# Design review: a nanobody against an Adhaeribacter STAS/SEC14 protein

The target was a STAS/SEC14 domain-containing protein from Adhaeribacter, possibly a single domain of it. The site was a largely helical surface, bordered by a strand, that mixed methionines and aromatic rings with polar and charged side chains.

Target sequence: MLHKTISPHFENECCSIEHHPDAGCVMMTWKGLLPSQAFREIYMQALSLFRMHGYSKLLTDARRMKTIGSADAEWVISYWMPSAIAAGFRFNAIVESDYIFNQDSLNNIIEKTDPLLVTFKYFKDPETALFWLKSC

Starting nanobody: QVQLAESGGGLVQPGGSLRLSCSASGGTDDIFFVGWYRQAPGKQRELVASIFLLSGSFTNYADSVKGRFTISRDNVEKRVYLEMNNLKPEDTAVYYCNADIITASYWGQGTQVTVSS

Predicted complex (target, then binder):
């Protein structure tokens, strides 16, 4: 029962971020368009939460998420992901809708991440995603 | 490499105030997050207050300190402060400064705060 009295919440124009101590995870709820600086700030917040709490799990609710710019995807792949893995990141549940299946930049990030280091799994709703993360 | 040093701890009576300072040196321009943590004897380390140093500062506080503690930043002096007001015996702990860059997290050695009659 870690940090039940602390529930940090950060929100900007592109995402709301929380952590769920019972599941040991960080949760991102994406809203739409992804201005580059706002996008990267969400990932930096998630990295700090992994470091602060020792969480290994991320729930990415991408149902309303628009296209990740190619420079931002490369920043995640080359810069953020190695640091998140070093901080203990291991599991990412991704909640998606049908139209997100065409989002090349998100798929590019997943494809370029070593599957032995991070497990990605797709879901249609956040409740089943969270249930799976709790079993990790 | 970032190096952190805390100062401003000490002994204070209940209801009193202290201001902690975290000084950073080295590659400080890459710091995007500073947190104050505390650890009382026999307890786990807990986050007390944090400040994200990105587009506009964003602060967060533990429920137990909201309204009493304020975290702030001085970019010119490269310092982060924790202003602690209306101190209570349960605030007694070693207080640690933590700073993040993308590639690493750094910790100070801690400063003792004791709130006692």
């Amino acid at each position: 029962m870690l940090h039940k009295t602390i529930s940090p919440h950060f929100e900007n124009e592109c995402c709301s971020i929380e952590h769920h101590p019972d599941a040991g995870c960080v949760m991102m709820t994406w809203k739409g368009l992804l201005p580059s600086q706002a996008f990267r700030e969400i990932y930096m917040q998630a990295l700090s939460l992994f470091r602060m709490h020792g969480y290994s799990k991320l729930l990415t609710d991408a149902r309303r998420m628009k296209t990740i710019g190619s420079a931002d995807a490369e920043w995640v792949i080359s810069y953020w992901m190695p640091s998140a893995i070093a901080a203990g990141f291991r599991f990412n549940a991704i909640v998606e809708s049908d139209y997100i299946f065409n989002q090349d930049s998100l798929n590019n990030i997943i494809e370029k991440t070593d599957p032995l280091l991070v497990t990605f799994k797709y879901f249609k709703d956040p409740e089943t995603a969270l249930f799976w993360l709790k079993s990790c | 490499q970032v190096q952190l040093a805390e100062s401003g701890g000490g002994l204070v009576q209940p209801g009193g105030s202290l201001r902690l300072s975290c000084s950073a040196s080295g590659g400080t321009d890459d710091i995007f997050f500073v947190g104050w943590y505390r650890q009382a004897p026999g307890k786990q380390r807990e986050l007390v207050a944090s400040i994200f140093l990105l587009s506009g500062s964003f602060t967060n506080y533990a429920d137990s300190v909201k309204g009493r503690f304020t975290i702030s930043r001085d970019n010119v002096e490269k310092r982060v402060y924790l202003e602690m007001n209306n101190l209570k015996p349960e605030d007694t702990a070693v207080y640690y400064c933590n700073a993040d860059i993308i590639t690493a997290s750094y910790w100070g050695q801690g400063t003792q705060v004791t709130v006692s009659s």

Every structure and binding effect described here was computed, not measured. Numbering runs sequentially along each chain and follows no antibody scheme.

In the starting model, the nanobody's CDR1 lay over target Met44, Ser48 and Met52. CDR2 reached target Glu41 and Gln45 and the strand residues His9 and Phe10, while CDR3 gathered around target Arg51, Tyr79 and Ser83. Each mutant was compared with the parent sequence, meaning the best design up to that point, and only improvements were carried forward.

## CDR3 around target Arg51

The CDR3 substitution A104G gave a better predicted binder, which became the parent sequence. Glycine kept alanine's backbone hydrogen bond to target Arg51, while binder Ser55 lost a hydrogen bond to target Gln37 and binder Ile102 left target Leu47. These contacts did not explain the gain, though glycine may have eased the loop's conformation.

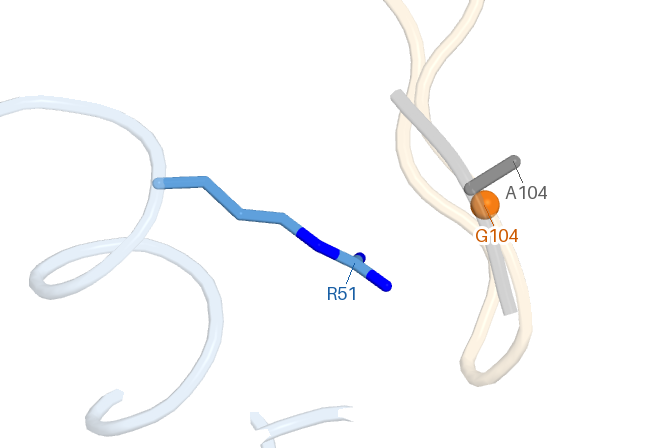
A104G beside target Arg51, with the old side chain in gray, the new residue in orange and the target's residues in blue. Each close-up shows one of several predicted models, with close polar atoms joined by dashes; some don't hold up in repeat predictions, and the text doesn't count them.

Combining D100E and T103E in CDR3 made a poorer predicted binder. Binder Asp100 had formed a hydrogen bond with target Ser48 and a salt bridge with Arg51. The mutant docked differently, with Glu100 against target Met44 and Tyr79 instead, and Glu103 lacked even threonine's light touch on target Arg51 and Ser83. Losing the charge pair plausibly contributed.

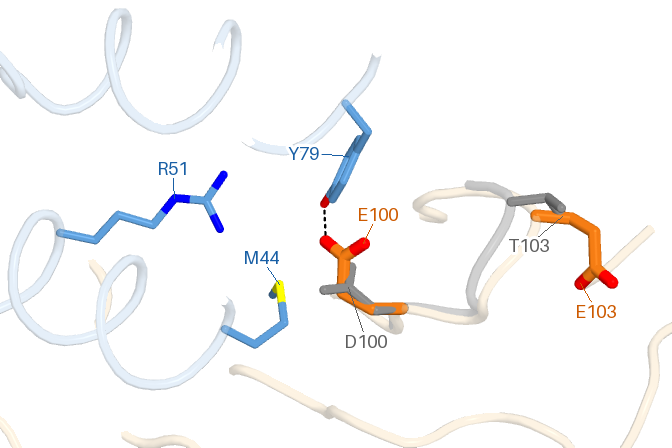
D100E and T103E with target Met44, Arg51 and Tyr79, the old binder overlaid on the new pose.

With D100E and I101T, the nanobody was a far poorer predicted binder. Both CDR3 positions kept their polar bonds, including the salt bridge. Elsewhere, binder Phe33 left target Ser48, binder Phe52 left target Phe10, and binder Gly104 lost its backbone bond to target Arg51, suggesting a disturbance across the loops.

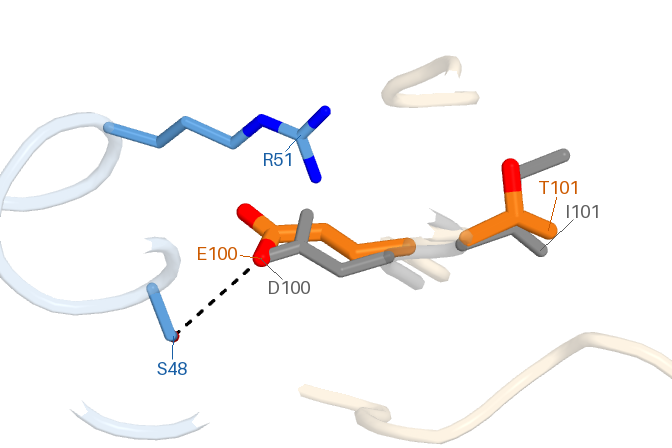
D100E and I101T beside target Ser48 and Arg51.

## The aromatic residues and the loops around them

The mutant carrying F32M in CDR1 and F52H in CDR2 was a far poorer predicted binder. Binder Phe32 had rested on target Met44, and binder Phe52 on target Phe10, Glu41 and Gln45. With a flexible chain and a more polar ring in their places, no reliable complex emerged, and neither substitution could be singled out.

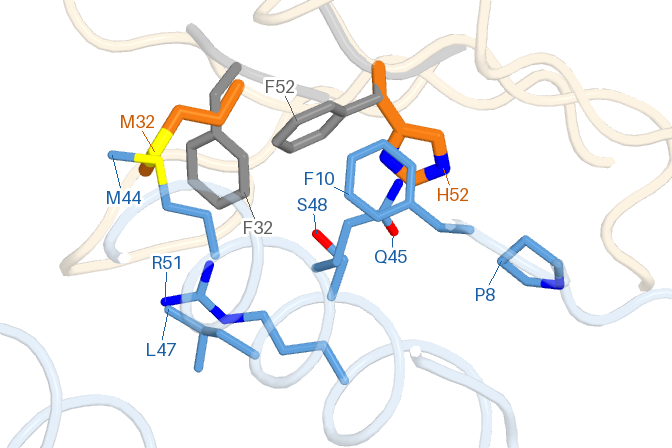
F32M and F52H overlaid on the earlier pose, near target Phe10, Met44, Gln45 and Ser48.

T103Y, alone in CDR3, produced a far poorer predicted binder. Threonine had only grazed target Arg51 and Ser83, yet the mutant could not be placed with confidence. Such light contacts did not account for the loss; a bulky ring may have crowded the site or reshaped the loop.

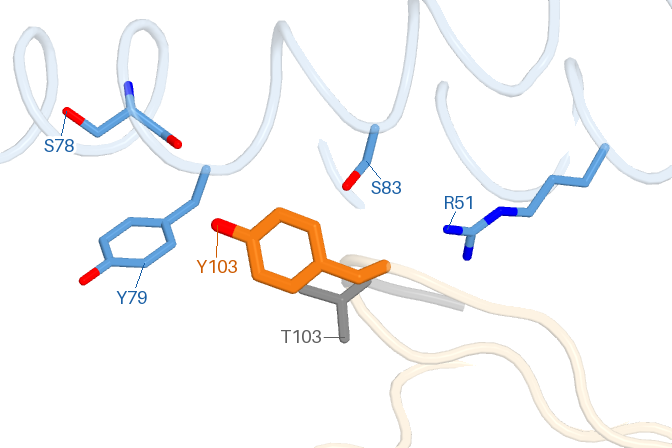
T103Y overlaid on the earlier pose, near target Arg51, Tyr79 and Ser83.

Pairing F33Y in CDR1 with L54I in CDR2 yielded a far poorer predicted binder. Binder Ile54 still met target Glu41 and Met44, while Tyr33 kept target Met52 but lost Ser48. Binder Phe52 traded target Phe10 and Glu41 for Ser48, and framework Leu47 came off target Met52. An added hydroxyl and a moved branch were together apparently enough to unsettle nearby packing.

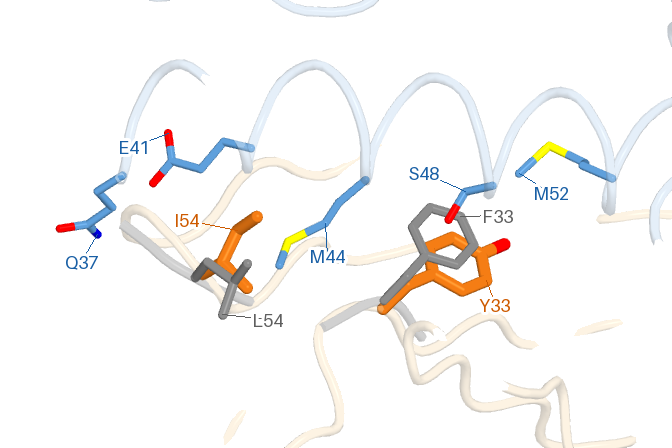
F33Y and L54I with target Glu41, Met44, Ser48 and Met52.

A poorer predicted binder came from F32I with F33Y, both in CDR1. The pose shifted: binder position 32 moved from target Met44 to Tyr79, and position 33 from target Ser48 and Met52 to Met44 and Arg51. Binder Phe52 again lost target Phe10 and Glu41, and the new contacts seemingly failed to compensate.

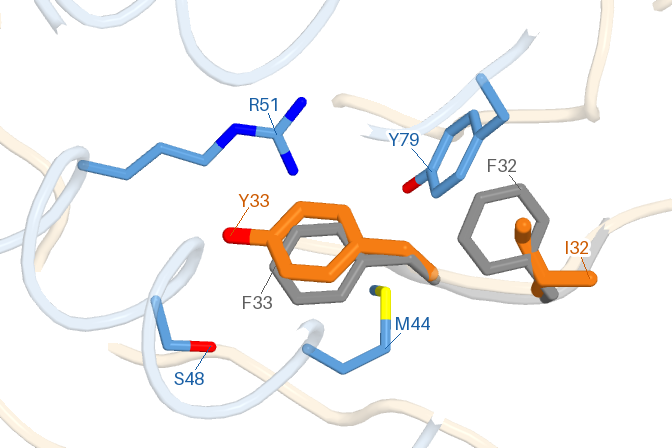
F32I and F33Y with target Met44, Ser48, Arg51 and Tyr79, the old binder overlaid on the new pose.

S55K in CDR2 and I101Y in CDR3 made the nanobody a far poorer predicted binder. Binder Ser55 had hydrogen-bonded to target Glu41, and the Ile101 backbone to target Arg51. Lysine could in principle have paired with that glutamate, but no dependable pose was found. Either larger side chain may have been hard to accommodate.

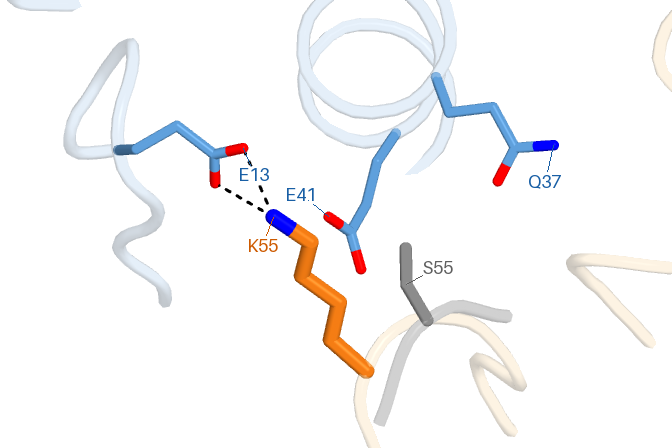
S55K near target Glu13, Gln37 and Glu41.

The single CDR1 mutant F32W was a far poorer predicted binder. Where phenylalanine had leaned on target Met44, tryptophan left the whole docking uncertain. Aromatic character alone was therefore insufficient, probably because the larger indole fitted badly.

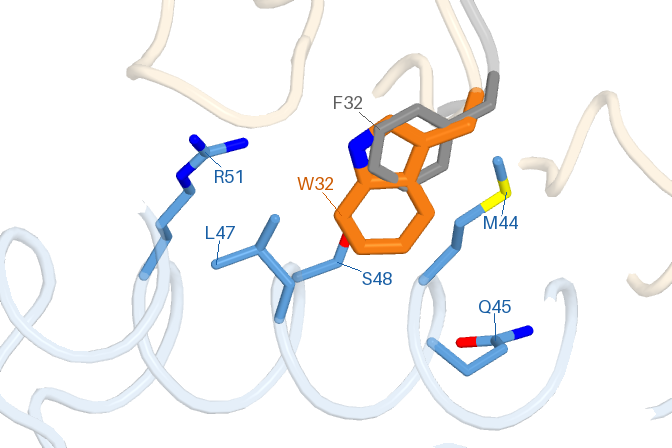
F32W overlaid on the earlier pose, near target Met44, Leu47 and Ser48.

F58Y in CDR2, together with D100N in CDR3, gave a far poorer predicted binder. Binder Phe58 had lain against target Phe10, and Asp100 had engaged target Ser48 and Arg51; the mutant had no trustworthy placement. Neutral asparagine could not have supplied the salt bridge, although the tyrosine hydroxyl might also have interfered.

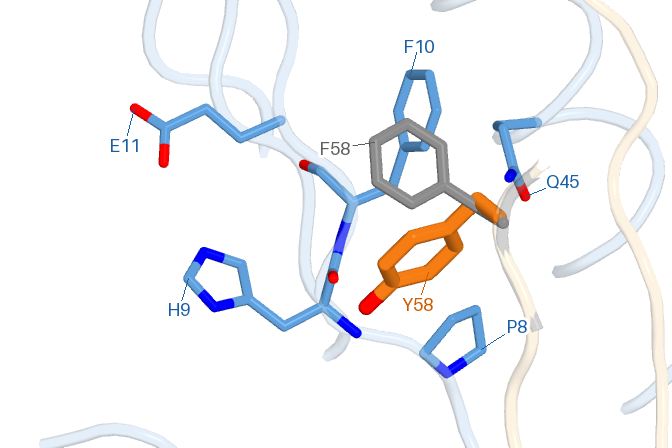
F58Y overlaid on the earlier pose, near target His9, Phe10 and Gln45.

Introducing F32D and F52T into CDR1 and CDR2 resulted in a far poorer predicted binder. The rings that had covered target Met44, Phe10, Glu41 and Gln45 were gone, and no convincing complex formed. Short, charged or polar side chains were presumably inadequate replacements for that nonpolar surface.

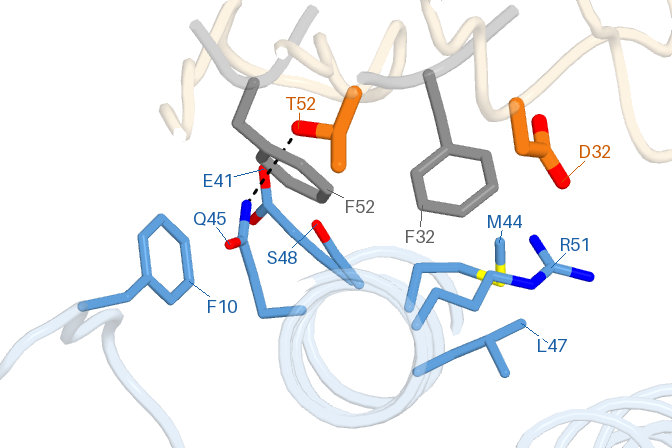
F32D and F52T with target Phe10, Glu41, Met44 and Gln45.

## The surface around target Ser48, Arg51 and Tyr79

F33N in CDR1 with D100E in CDR3 made a better predicted binder, and both entered the parent sequence. Binder Asn33 replaced ring packing on target Ser48 and Met52 with a hydrogen bond to Ser48. Glu100 kept aspartate's bonds to target Ser48 and Arg51 and also packed against both, while binder Ser55 regained target Gln37. Since D100E had appeared in poorer mutants, its value probably depended on its partner; the smaller Asn33 may have made room for it.

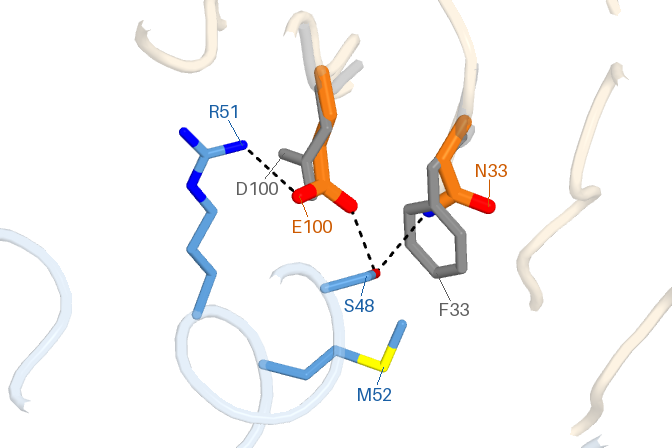
F33N and D100E with target Ser48, Arg51 and Met52.

The CDR3 pair I102M and G104M produced a far poorer predicted binder. Binder Ile102 had nestled among target Met44, Trp75 and Tyr79, its backbone bonded to target Arg51 and Ser83, while Gly104 merely brushed Arg51. The mutant's placement was unreliable. Losing isoleucine's branched shape, glycine's backbone freedom, or both could have been responsible.

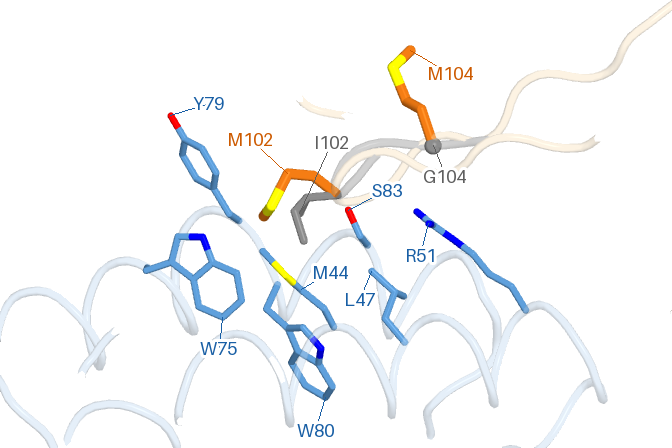
I102M and G104M overlaid on the earlier pose, near target Met44, Arg51, Trp75 and Tyr79.

With T103E and S105Q in CDR3, the mutant was a better predicted binder and became the parent sequence. Binder Gln105 lay against target Arg51, whereas serine had made no lasting contact, and Glu103 only skimmed target Arg51, Tyr79 and Ser83. Binder Ile102 recovered target Leu47, although Ser55 lost target Gln37. Glutamine's reach or the added negative charge near arginine may have helped, but neither was tested alone.

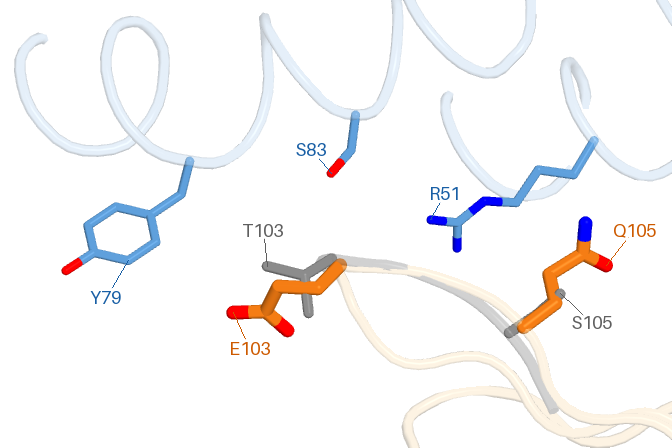
T103E and S105Q with target Arg51, Tyr79 and Ser83.

## Where the target's strand meets its helix

On its own, F52V in CDR2 gave a far poorer predicted binder. Phenylalanine had spanned target Phe10 on the strand and Glu41 and Gln45 on the helix. With valine the docking was unresolved, likely because so short a side chain could not bridge them.

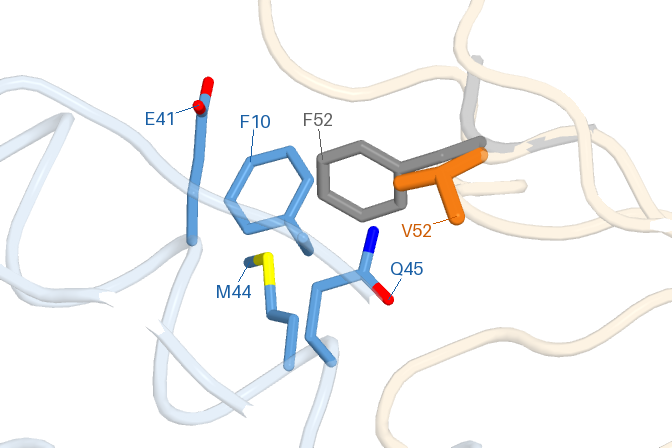
F52V overlaid on the earlier pose, near target Phe10, Glu41, Met44 and Gln45.

The mutant with N33L in CDR1 and Q105G in CDR3 was a far poorer predicted binder. In a shifted pose, binder Leu33 met target Met44 and Gln45 in place of the Ser48 hydrogen bond, and Gly105 scarcely reached target Arg51. Framework Tyr37 picked up target Ser48 and Met52, but binder Phe52 lost target Phe10 and Gln45. The framework contacts seemed a poor exchange for those of the loops.

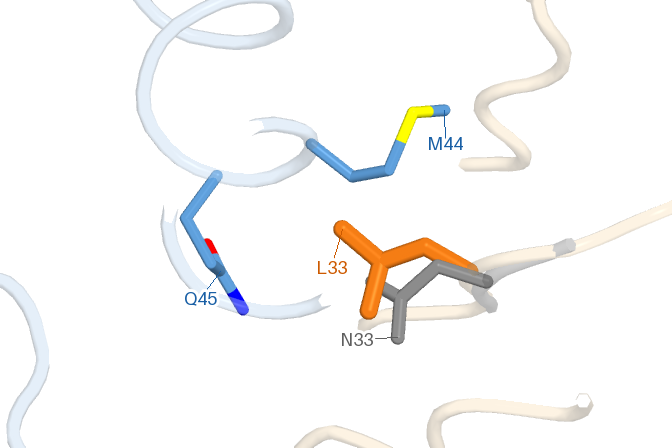
N33L with target Met44 and Gln45, the old binder overlaid on the new pose.

F58S in CDR2 and E103P in CDR3 together yielded a far poorer predicted binder. Binder Ser58 still touched target Phe10 and added hydrogen bonds to Glu41 and Gln45, while Pro103 kept only a faint contact with target Tyr79. However, the pose shifted, separating binder Asn33 from target Ser48 and binder Phe52 from target Phe10 and Gln45. The missing ring or proline's rigid backbone could have caused the move.

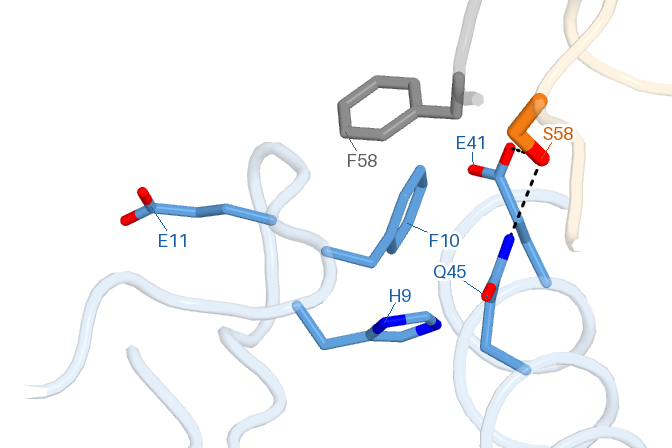
F58S with target His9, Phe10, Glu41 and Gln45.

## The interface as a whole

The best design carried F33N, D100E, T103E, A104G and S105Q. It was a far better predicted binder than the starting nanobody, and its interface was modelled with confidence.

Final nanobody: QVQLAESGGGLVQPGGSLRLSCSASGGTDDIFNVGWYRQAPGKQRELVASIFLLSGSFTNYADSVKGRFTISRDNVEKRVYLEMNNLKPEDTAVYYCNAEIIEGQYWGQGTQVTVSS

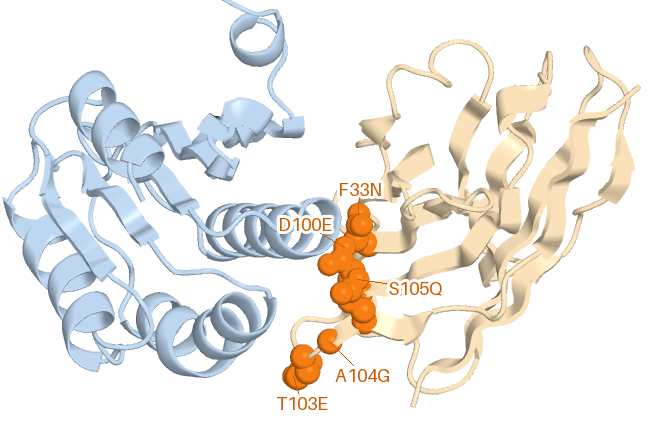
The whole final complex, with the target in pale blue, the binder in pale orange and side chains that differ from the start as orange spheres.

The predictions favored a binder with closely fitted nonpolar side chains: Phe32 and Leu54 on target Met44, Phe52 and Phe58 on target Phe10, and Ile102 among target Met44, Leu47, Trp75 and Tyr79. The evidence was clearest for binder Phe32 and Phe52, which were each substituted alone.

Around target Ser48 and Arg51, they favored polar partners on the binder: Asn33 for a hydrogen bond, combined with acidic Glu100 for the salt bridge, backbone bonds from positions 101 and 102, and Gln105 combined with Glu103. Glycine was preferred to alanine at binder position 104.

The predictions argued against tryptophan at binder position 32, valine at 52 and tyrosine at 103. They also disfavored every mutant that moved the nanobody's pose or drew its Phe52 away from target Phe10, even when new hydrogen bonds appeared elsewhere.